Shaping a helical minibinder against a DUF4286 domain protein

The target is a DUF4286 domain-containing protein from Actinomycetes, or possibly one domain of it. Its site centers on a lysine-bearing helix and a neighboring loop.

Target sequence: MTRKALLLVHSNAVDGQDDDFNSWYDQVHIPQLLERVPGVVRASRYEASPDRRPLPERYLAVYEIEADDPAAVVKAINKAAAGGELDMSPAMDVSRPPVMALYEPLGGR

Starting binder, 86 residues: MDLEEFADRLADKLKEKGNIEYAFSASNFYSAYSDSEETEEINEKGEENLQYYVDLLKEFLKEAGIKEDSEKFQKLISAAEEVVSE

The predicted pose of the binder on its target:
């Protein structure tokens, strides 16, 4: 049974490399995820507002997930990155690794 | 040692060896298993026997399509074995 979820990925760029990070994220990473990882249906990106910034991560990617097992999509993304199915960027700060959070619809839809 | 500490020390060891790209794969491994219902069980097993973390990493790498005879697999596992032995 197909389920809906939101996957929120909080991340940081290497200091001074935000332009490269954002260009890669928008032009390479998201297109590859949408094309190559089953269950990733839609994506959008946000920057933490300077007015309310409680988290250390500056950038947020929001993925709409449709899959029988949304948690397995998180694993699939990480396997694809490690295995070379996704072109990763050195502009992503691995010393402050991404934080991934999965949300499901209230009411089970 | 829990999963988070294992992954952090693995990434640090890979960076010390000049394998920054492989340190990113350690981050992918951690993200695949962290902050989920599985994480508590993984920590229980790994704290009982640290080899569990090395075995889990092997499974992750194989599922990611990384060949056991590849340089990437061998260097990741060698670093992981160093972490759990010290």

Binder residues N28, Y33, E38, F60, E63, A64, I66 and K72 engage the target's helix between K75 and G83, while binder F24 reaches target loop residues M92 and V94. All structures and binding effects here are computed by a model, not measured. Each trial mutates the running best, initially the starting binder, and is compared with it.

The first trial is A32V, in the binder's second helix, where alanine grazes target K75 and N78. If this mutation is introduced, the target is predicted to find the binder a looser partner. Valine presses against both residues, but binder E38 loses its salt bridge to K75 and binder F60 loses N78 and K79. The branched side chain probably nudges its neighbors out of place.

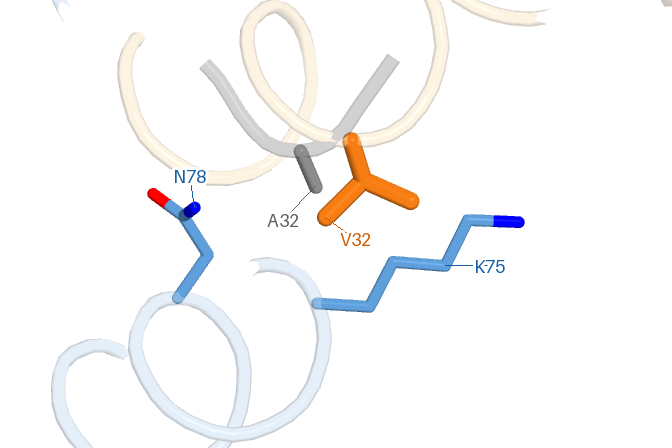
A32V beside target K75 and N78, with the old side chain gray, the new one orange and target residues blue. Here and below, any dashes link polar atoms that lie close in one sampled model; the discussion ignores those that don't recur across predictions.

E63K, in the fourth helix, replaces a glutamate that lies against target K79 and forms a salt bridge with it. The resulting binder is modelled as far looser than the running best. No reliable complex emerges, plausibly because like charges now face each other.

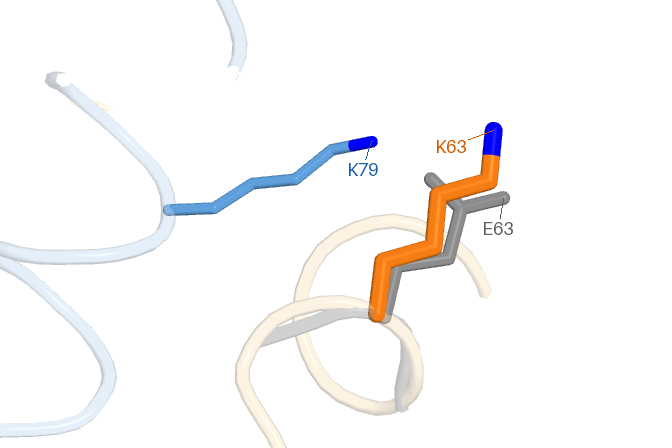
E63K laid onto the earlier design's pose, near target K79.

F60Y adds a hydroxyl to a fourth-helix ring that rests on target N78, K79 and A82. The mutant is expected to bind much less avidly. The model cannot place it with confidence, and the hydroxyl may lack room or a hydrogen-bonding partner.

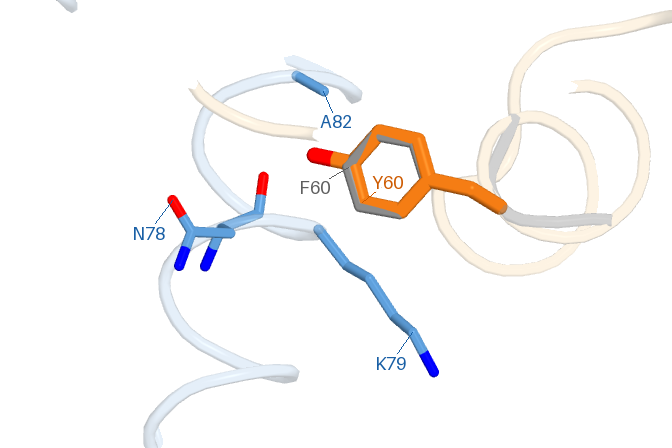
F60Y laid onto the earlier design's pose, with target N78, K79 and A82.

A64V enlarges a fourth-helix alanine that touches target K79. As a result, predicted affinity decreases sharply. The binding mode becomes uncertain, suggesting that the helices approach too closely here for anything larger.

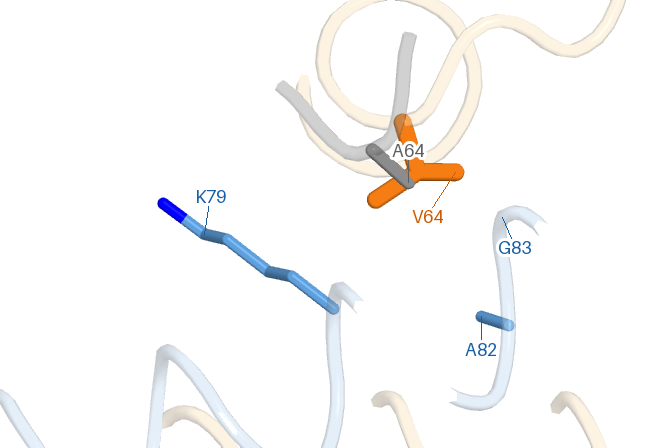
A64V near target K79, A82 and G83.

K15N shortens a first-helix lysine that brushes target V94 and S95. With this mutation, the target should find the binder a looser partner. Asparagine makes no lasting contact, though so faint an interaction hardly explains the loss. Asparagine's poorer fit to helices may contribute.

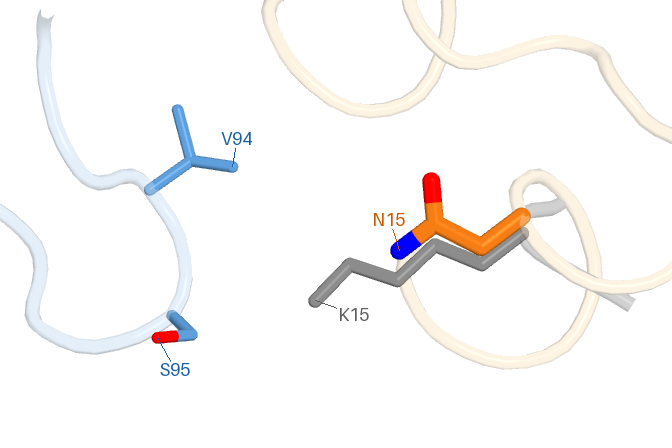
K15N with target V94 and S95.

Next is N28Y, in the second helix, where asparagine hydrogen-bonds to target N78 and lies against A82. The model makes this a looser binder than the running best. Tyrosine covers target N78, A81 and A82, and binder A32 settles against N78, but the hydrogen bond is gone. The added surface apparently cannot replace it.

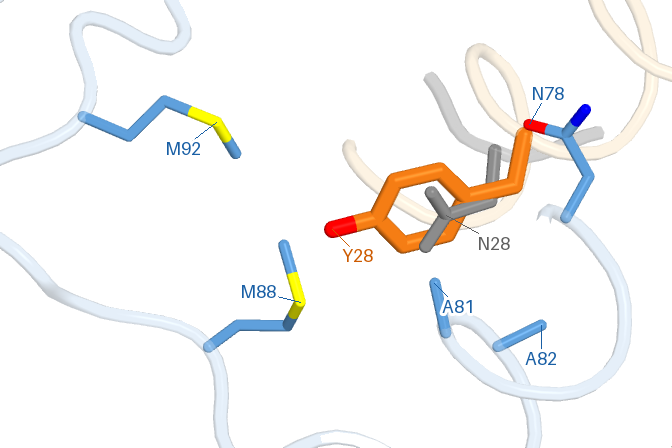
N28Y among target N78, A81, A82, M88 and M92.

F24L changes the second-helix phenylalanine that contacts target M92 and V94. This mutant is predicted to bind more avidly and becomes the running best. Leucine keeps V94 and gives up M92, so extra contact is not the explanation. A smaller, still hydrophobic side chain may sit more comfortably against this loop.

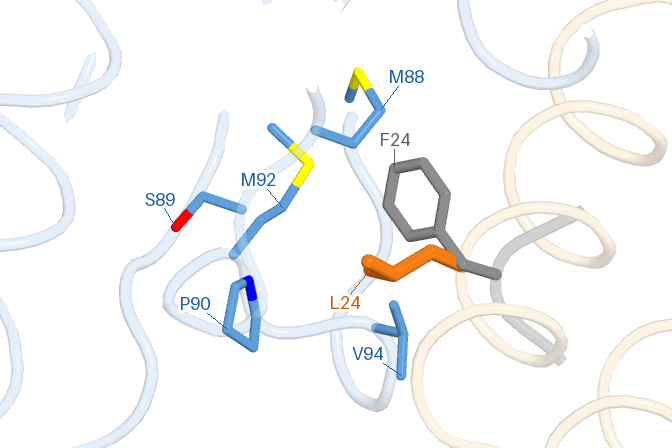
F24L beside the target loop, including M88, M92 and V94.

A32W puts a large ring where alanine now rests against target N78. Computed affinity falls steeply as a result. No dependable arrangement is found, consistent with tryptophan overfilling a space in which even valine disturbed its neighbors.

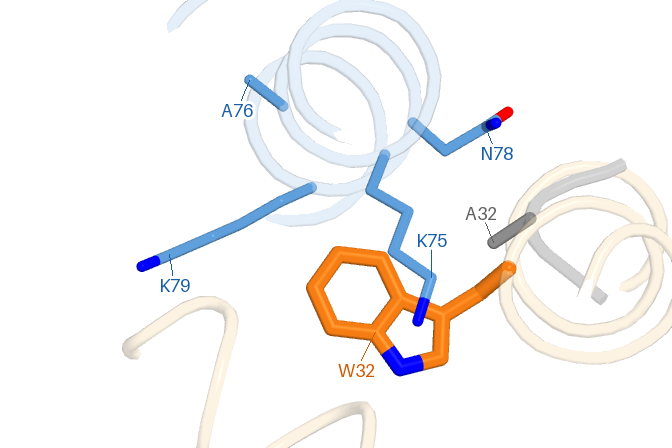
A32W near target K75, A76, N78 and K79.

A64E places a negative charge at the alanine touching target K79. If it is built in, the target is expected to find a much looser partner. The modelled complex is unreliable. Glutamate could in principle pair with the lysine, but this result and A64V together suggest that size matters more than charge here.

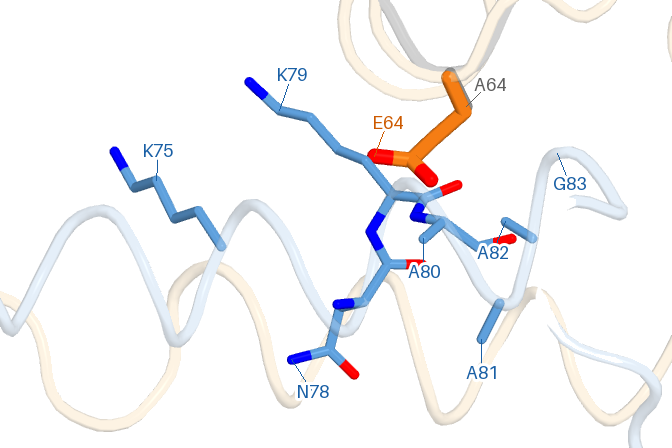
A64E laid onto the earlier design's pose, along the target helix from K75 to G83.

The following trial is S25N, at a second-helix serine that only skims target A82. The resulting binder is predicted to be looser than the running best. Asparagine also just skims A82, while binder I20 gains target V94 and binder N28 gains A82. These contacts do not explain the decline.

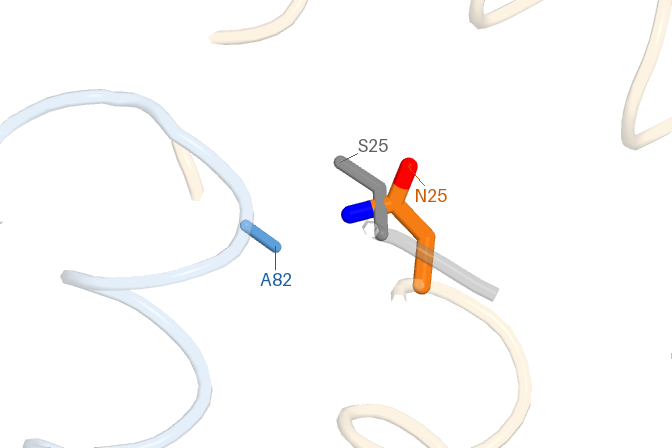
S25N near target A82.

E63R exchanges the glutamate paired with target K79 for arginine. The mutant should bind far less avidly. As with lysine, the model finds no trustworthy placement, which strengthens the inference that a positive charge is unwelcome opposite K79.

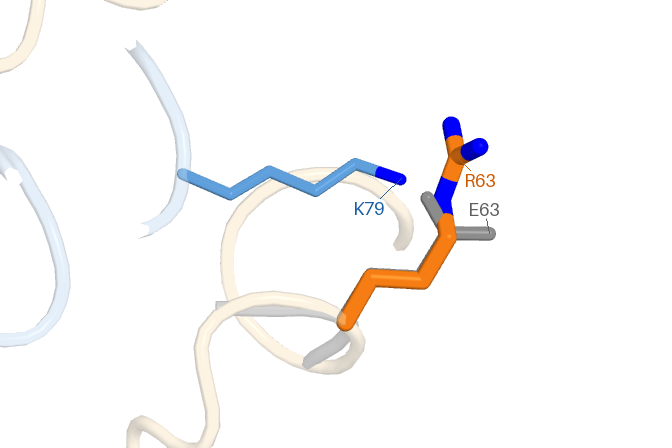
E63R laid onto the earlier design's pose, near target K79.

F60A removes the ring lying across target N78, K79 and A82. As a result, modelled affinity drops greatly. The complex is poorly defined, perhaps because a hollow opens in the interface. Alongside F60Y, this points to a close fit for phenylalanine.

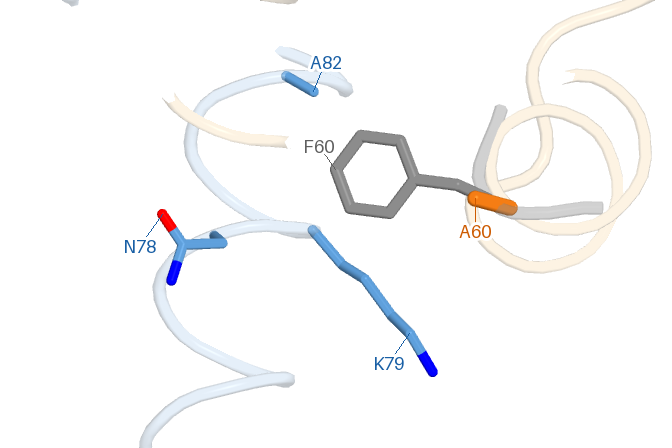
F60A laid onto the earlier design's pose, with target N78, K79 and A82.

A32G deletes the methyl group that touches target N78. The target is predicted to find this version a far looser partner. Glycine scarcely reaches K75 and N78, and its flexibility may unsettle the binder's helix. Alanine seems to fill the gap without crowding it.

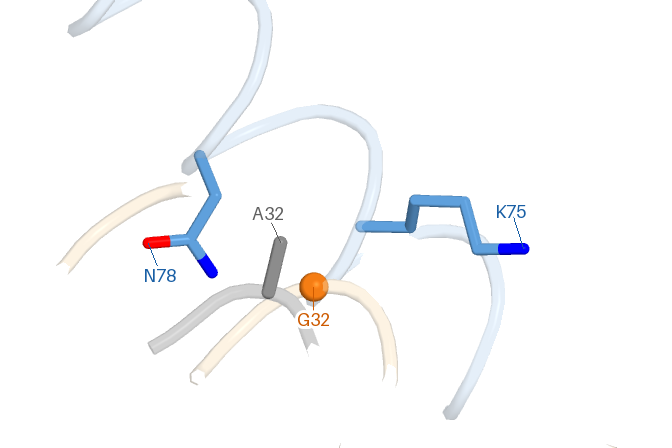
A32G beside target K75 and N78.

D35F alters an aspartate, in the loop after the second helix, that has no persistent target contact. The resulting binder is computed to be tighter and becomes the running best. Phenylalanine reaches V74 on the target's helix and M100, A101 and L102 on a strand, and burying this hydrophobic patch probably drives the gain. Binder I20 meets V94 and binder N28 meets A82. Binder E63 takes over the K75 salt bridge from E38, while lying less closely against K79.

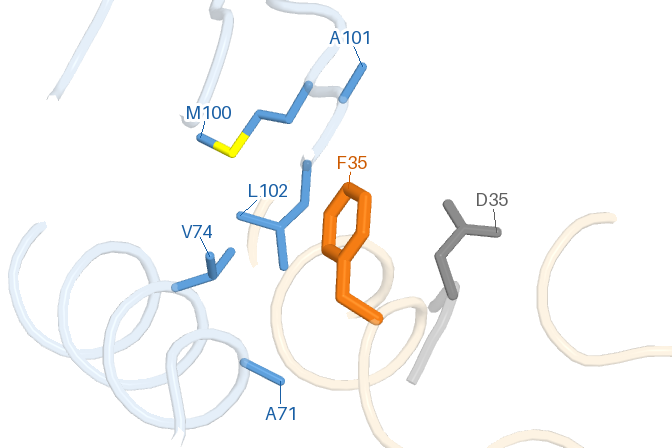
D35F with the old binder laid onto the new pose, near target A71, V74, M100, A101 and L102.

A23L and Y30L come together, at second-helix positions that lack steady target contact. The double mutant is expected to bind more avidly, and both mutations are carried forward. Binder L23 meets target V94 as I20 leaves it, binder L24 adds M88, and L30 still makes no lasting contact. Better hydrophobic coverage of the loop is a plausible reason, but neither mutation is tested alone.

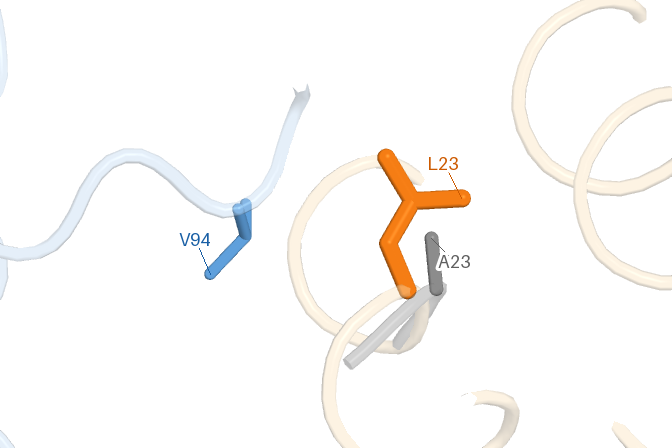
A23L beside target V94.

N28L swaps the asparagine bonded to target N78 for a nonpolar residue of similar size. Predicted affinity decreases as a result. Leucine touches N78, A81 and A82 but cannot make the hydrogen bond. Binder S27 gains target P97 and a hydrogen bond to the P98 backbone, and binder A64 gains A82, while L24 loses M88 and I66 loses G83. As with tyrosine, the missing bond to N78 is a likely cost.

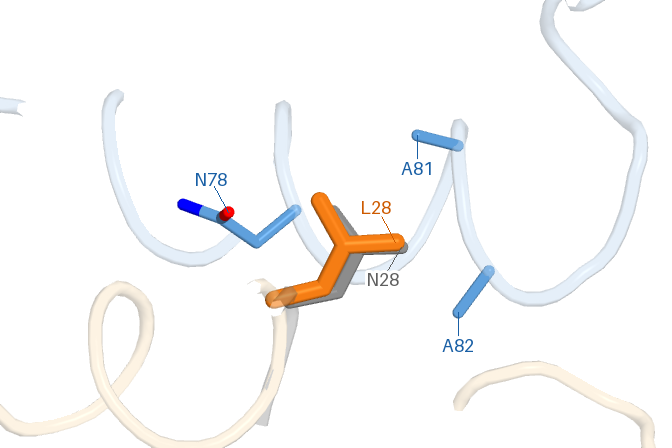
N28L with target N78, A81 and A82.

L24I and N28Y jointly replace the leucine on target M88, V94 and P98 and the asparagine bonded to N78. With both in place, the target should find the binder a much looser partner. Isoleucine trades M88 for M92, tyrosine again gains A81 but forfeits the hydrogen bond, and binder L23 loses V94, although S27 reaches P97 and the P98 backbone. N28Y was unfavorable in an earlier background and probably contributes, but isoleucine's share is unknown.

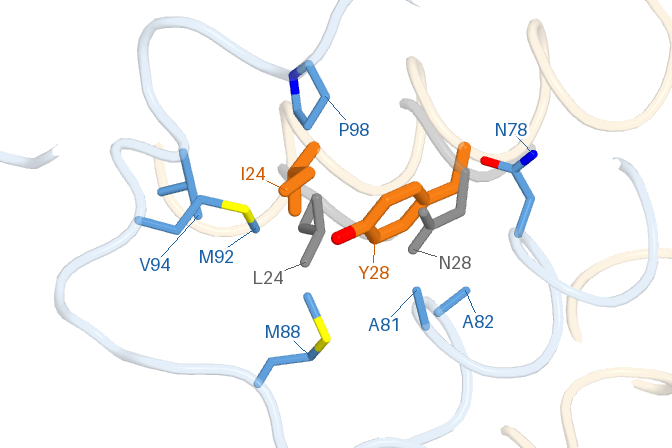
L24I and N28Y with target N78, A81, A82, M88, M92, V94 and P98.

The next pair is A32Y and I66S, at the alanine now touching target K75 and a loop isoleucine resting on A82 and G83. The resulting binder is modelled as far looser than the running best. Its position on the target is uncertain. Tyrosine may crowd position 32 and serine may remove useful hydrophobic contact, but the effects cannot be separated.

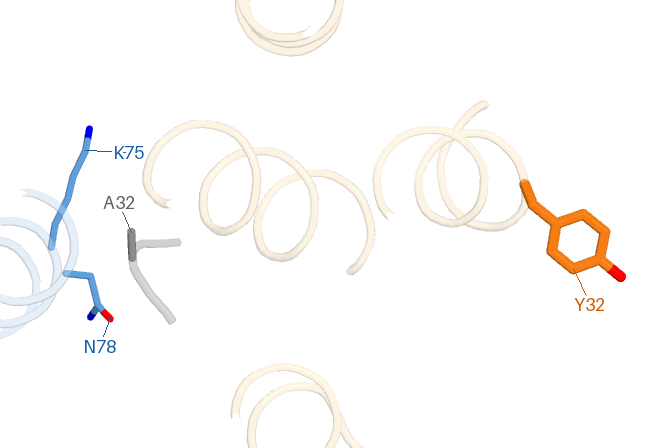
A32Y laid onto the earlier design's pose, near target K75 and N78.

E63Y and A64Y replace the glutamate bridging target K75 and K79 and the adjacent alanine against K79. This mutant is predicted to bind far less avidly. No convincing complex is obtained. Lost charge pairing and excess bulk both fit the earlier trials, though either could dominate.

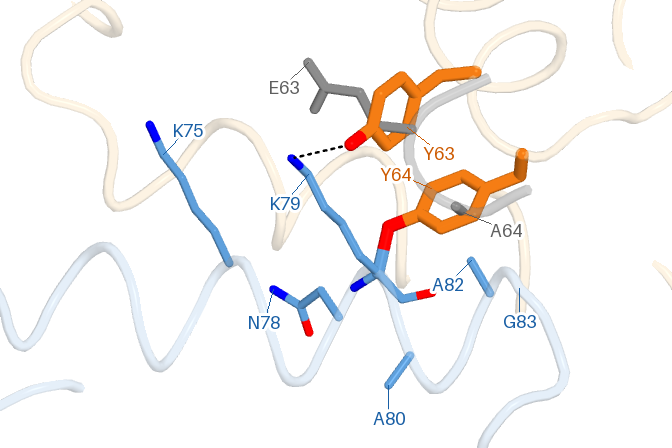
E63Y and A64Y along the target helix, including K75, N78, K79 and A82.

The overall best design carries A23L, F24L, Y30L and D35F. It is predicted to bind far better than the starting binder, with a confidently modelled interface.

Final sequence: MDLEEFADRLADKLKEKGNIEYLLSASNFLSAYSFSEETEEINEKGEENLQYYVDLLKEFLKEAGIKEDSEKFQKLISAAEEVVSE

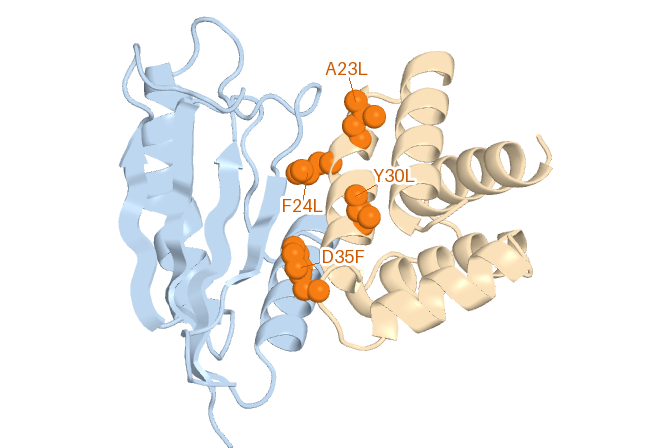
The whole final complex, with the target pale blue, the binder pale orange and side chains that differ from the start as orange spheres.

Against the target's helix, the predictions favor a precise fit. The binder does best with asparagine at 28 to hydrogen-bond to N78, phenylalanine at 60 across N78, K79 and A82, and glutamate at 63 to pair with K75 and K79. Positions 32 and 64 favor alanine. Binder Y33 on K75, I66 on A82 and G83, and K72 bonded to the A82 backbone complete this face, though none is varied alone.

On either side of that helix, the predictions favor hydrophobic side chains: phenylalanine at 35 for the target's V74 and M100 to L102 patch, and leucine at 24 for the loop around M88, V94 and P98. Leucine at 23 also covers V94, but is supported only together with Y30L. The predictions argue against positive charge at 63, added bulk at 32 or 64, glycine at 32, tyrosine or alanine at 60, asparagine at 15 or 25, and trading the hydrogen bond at 28 for more surface.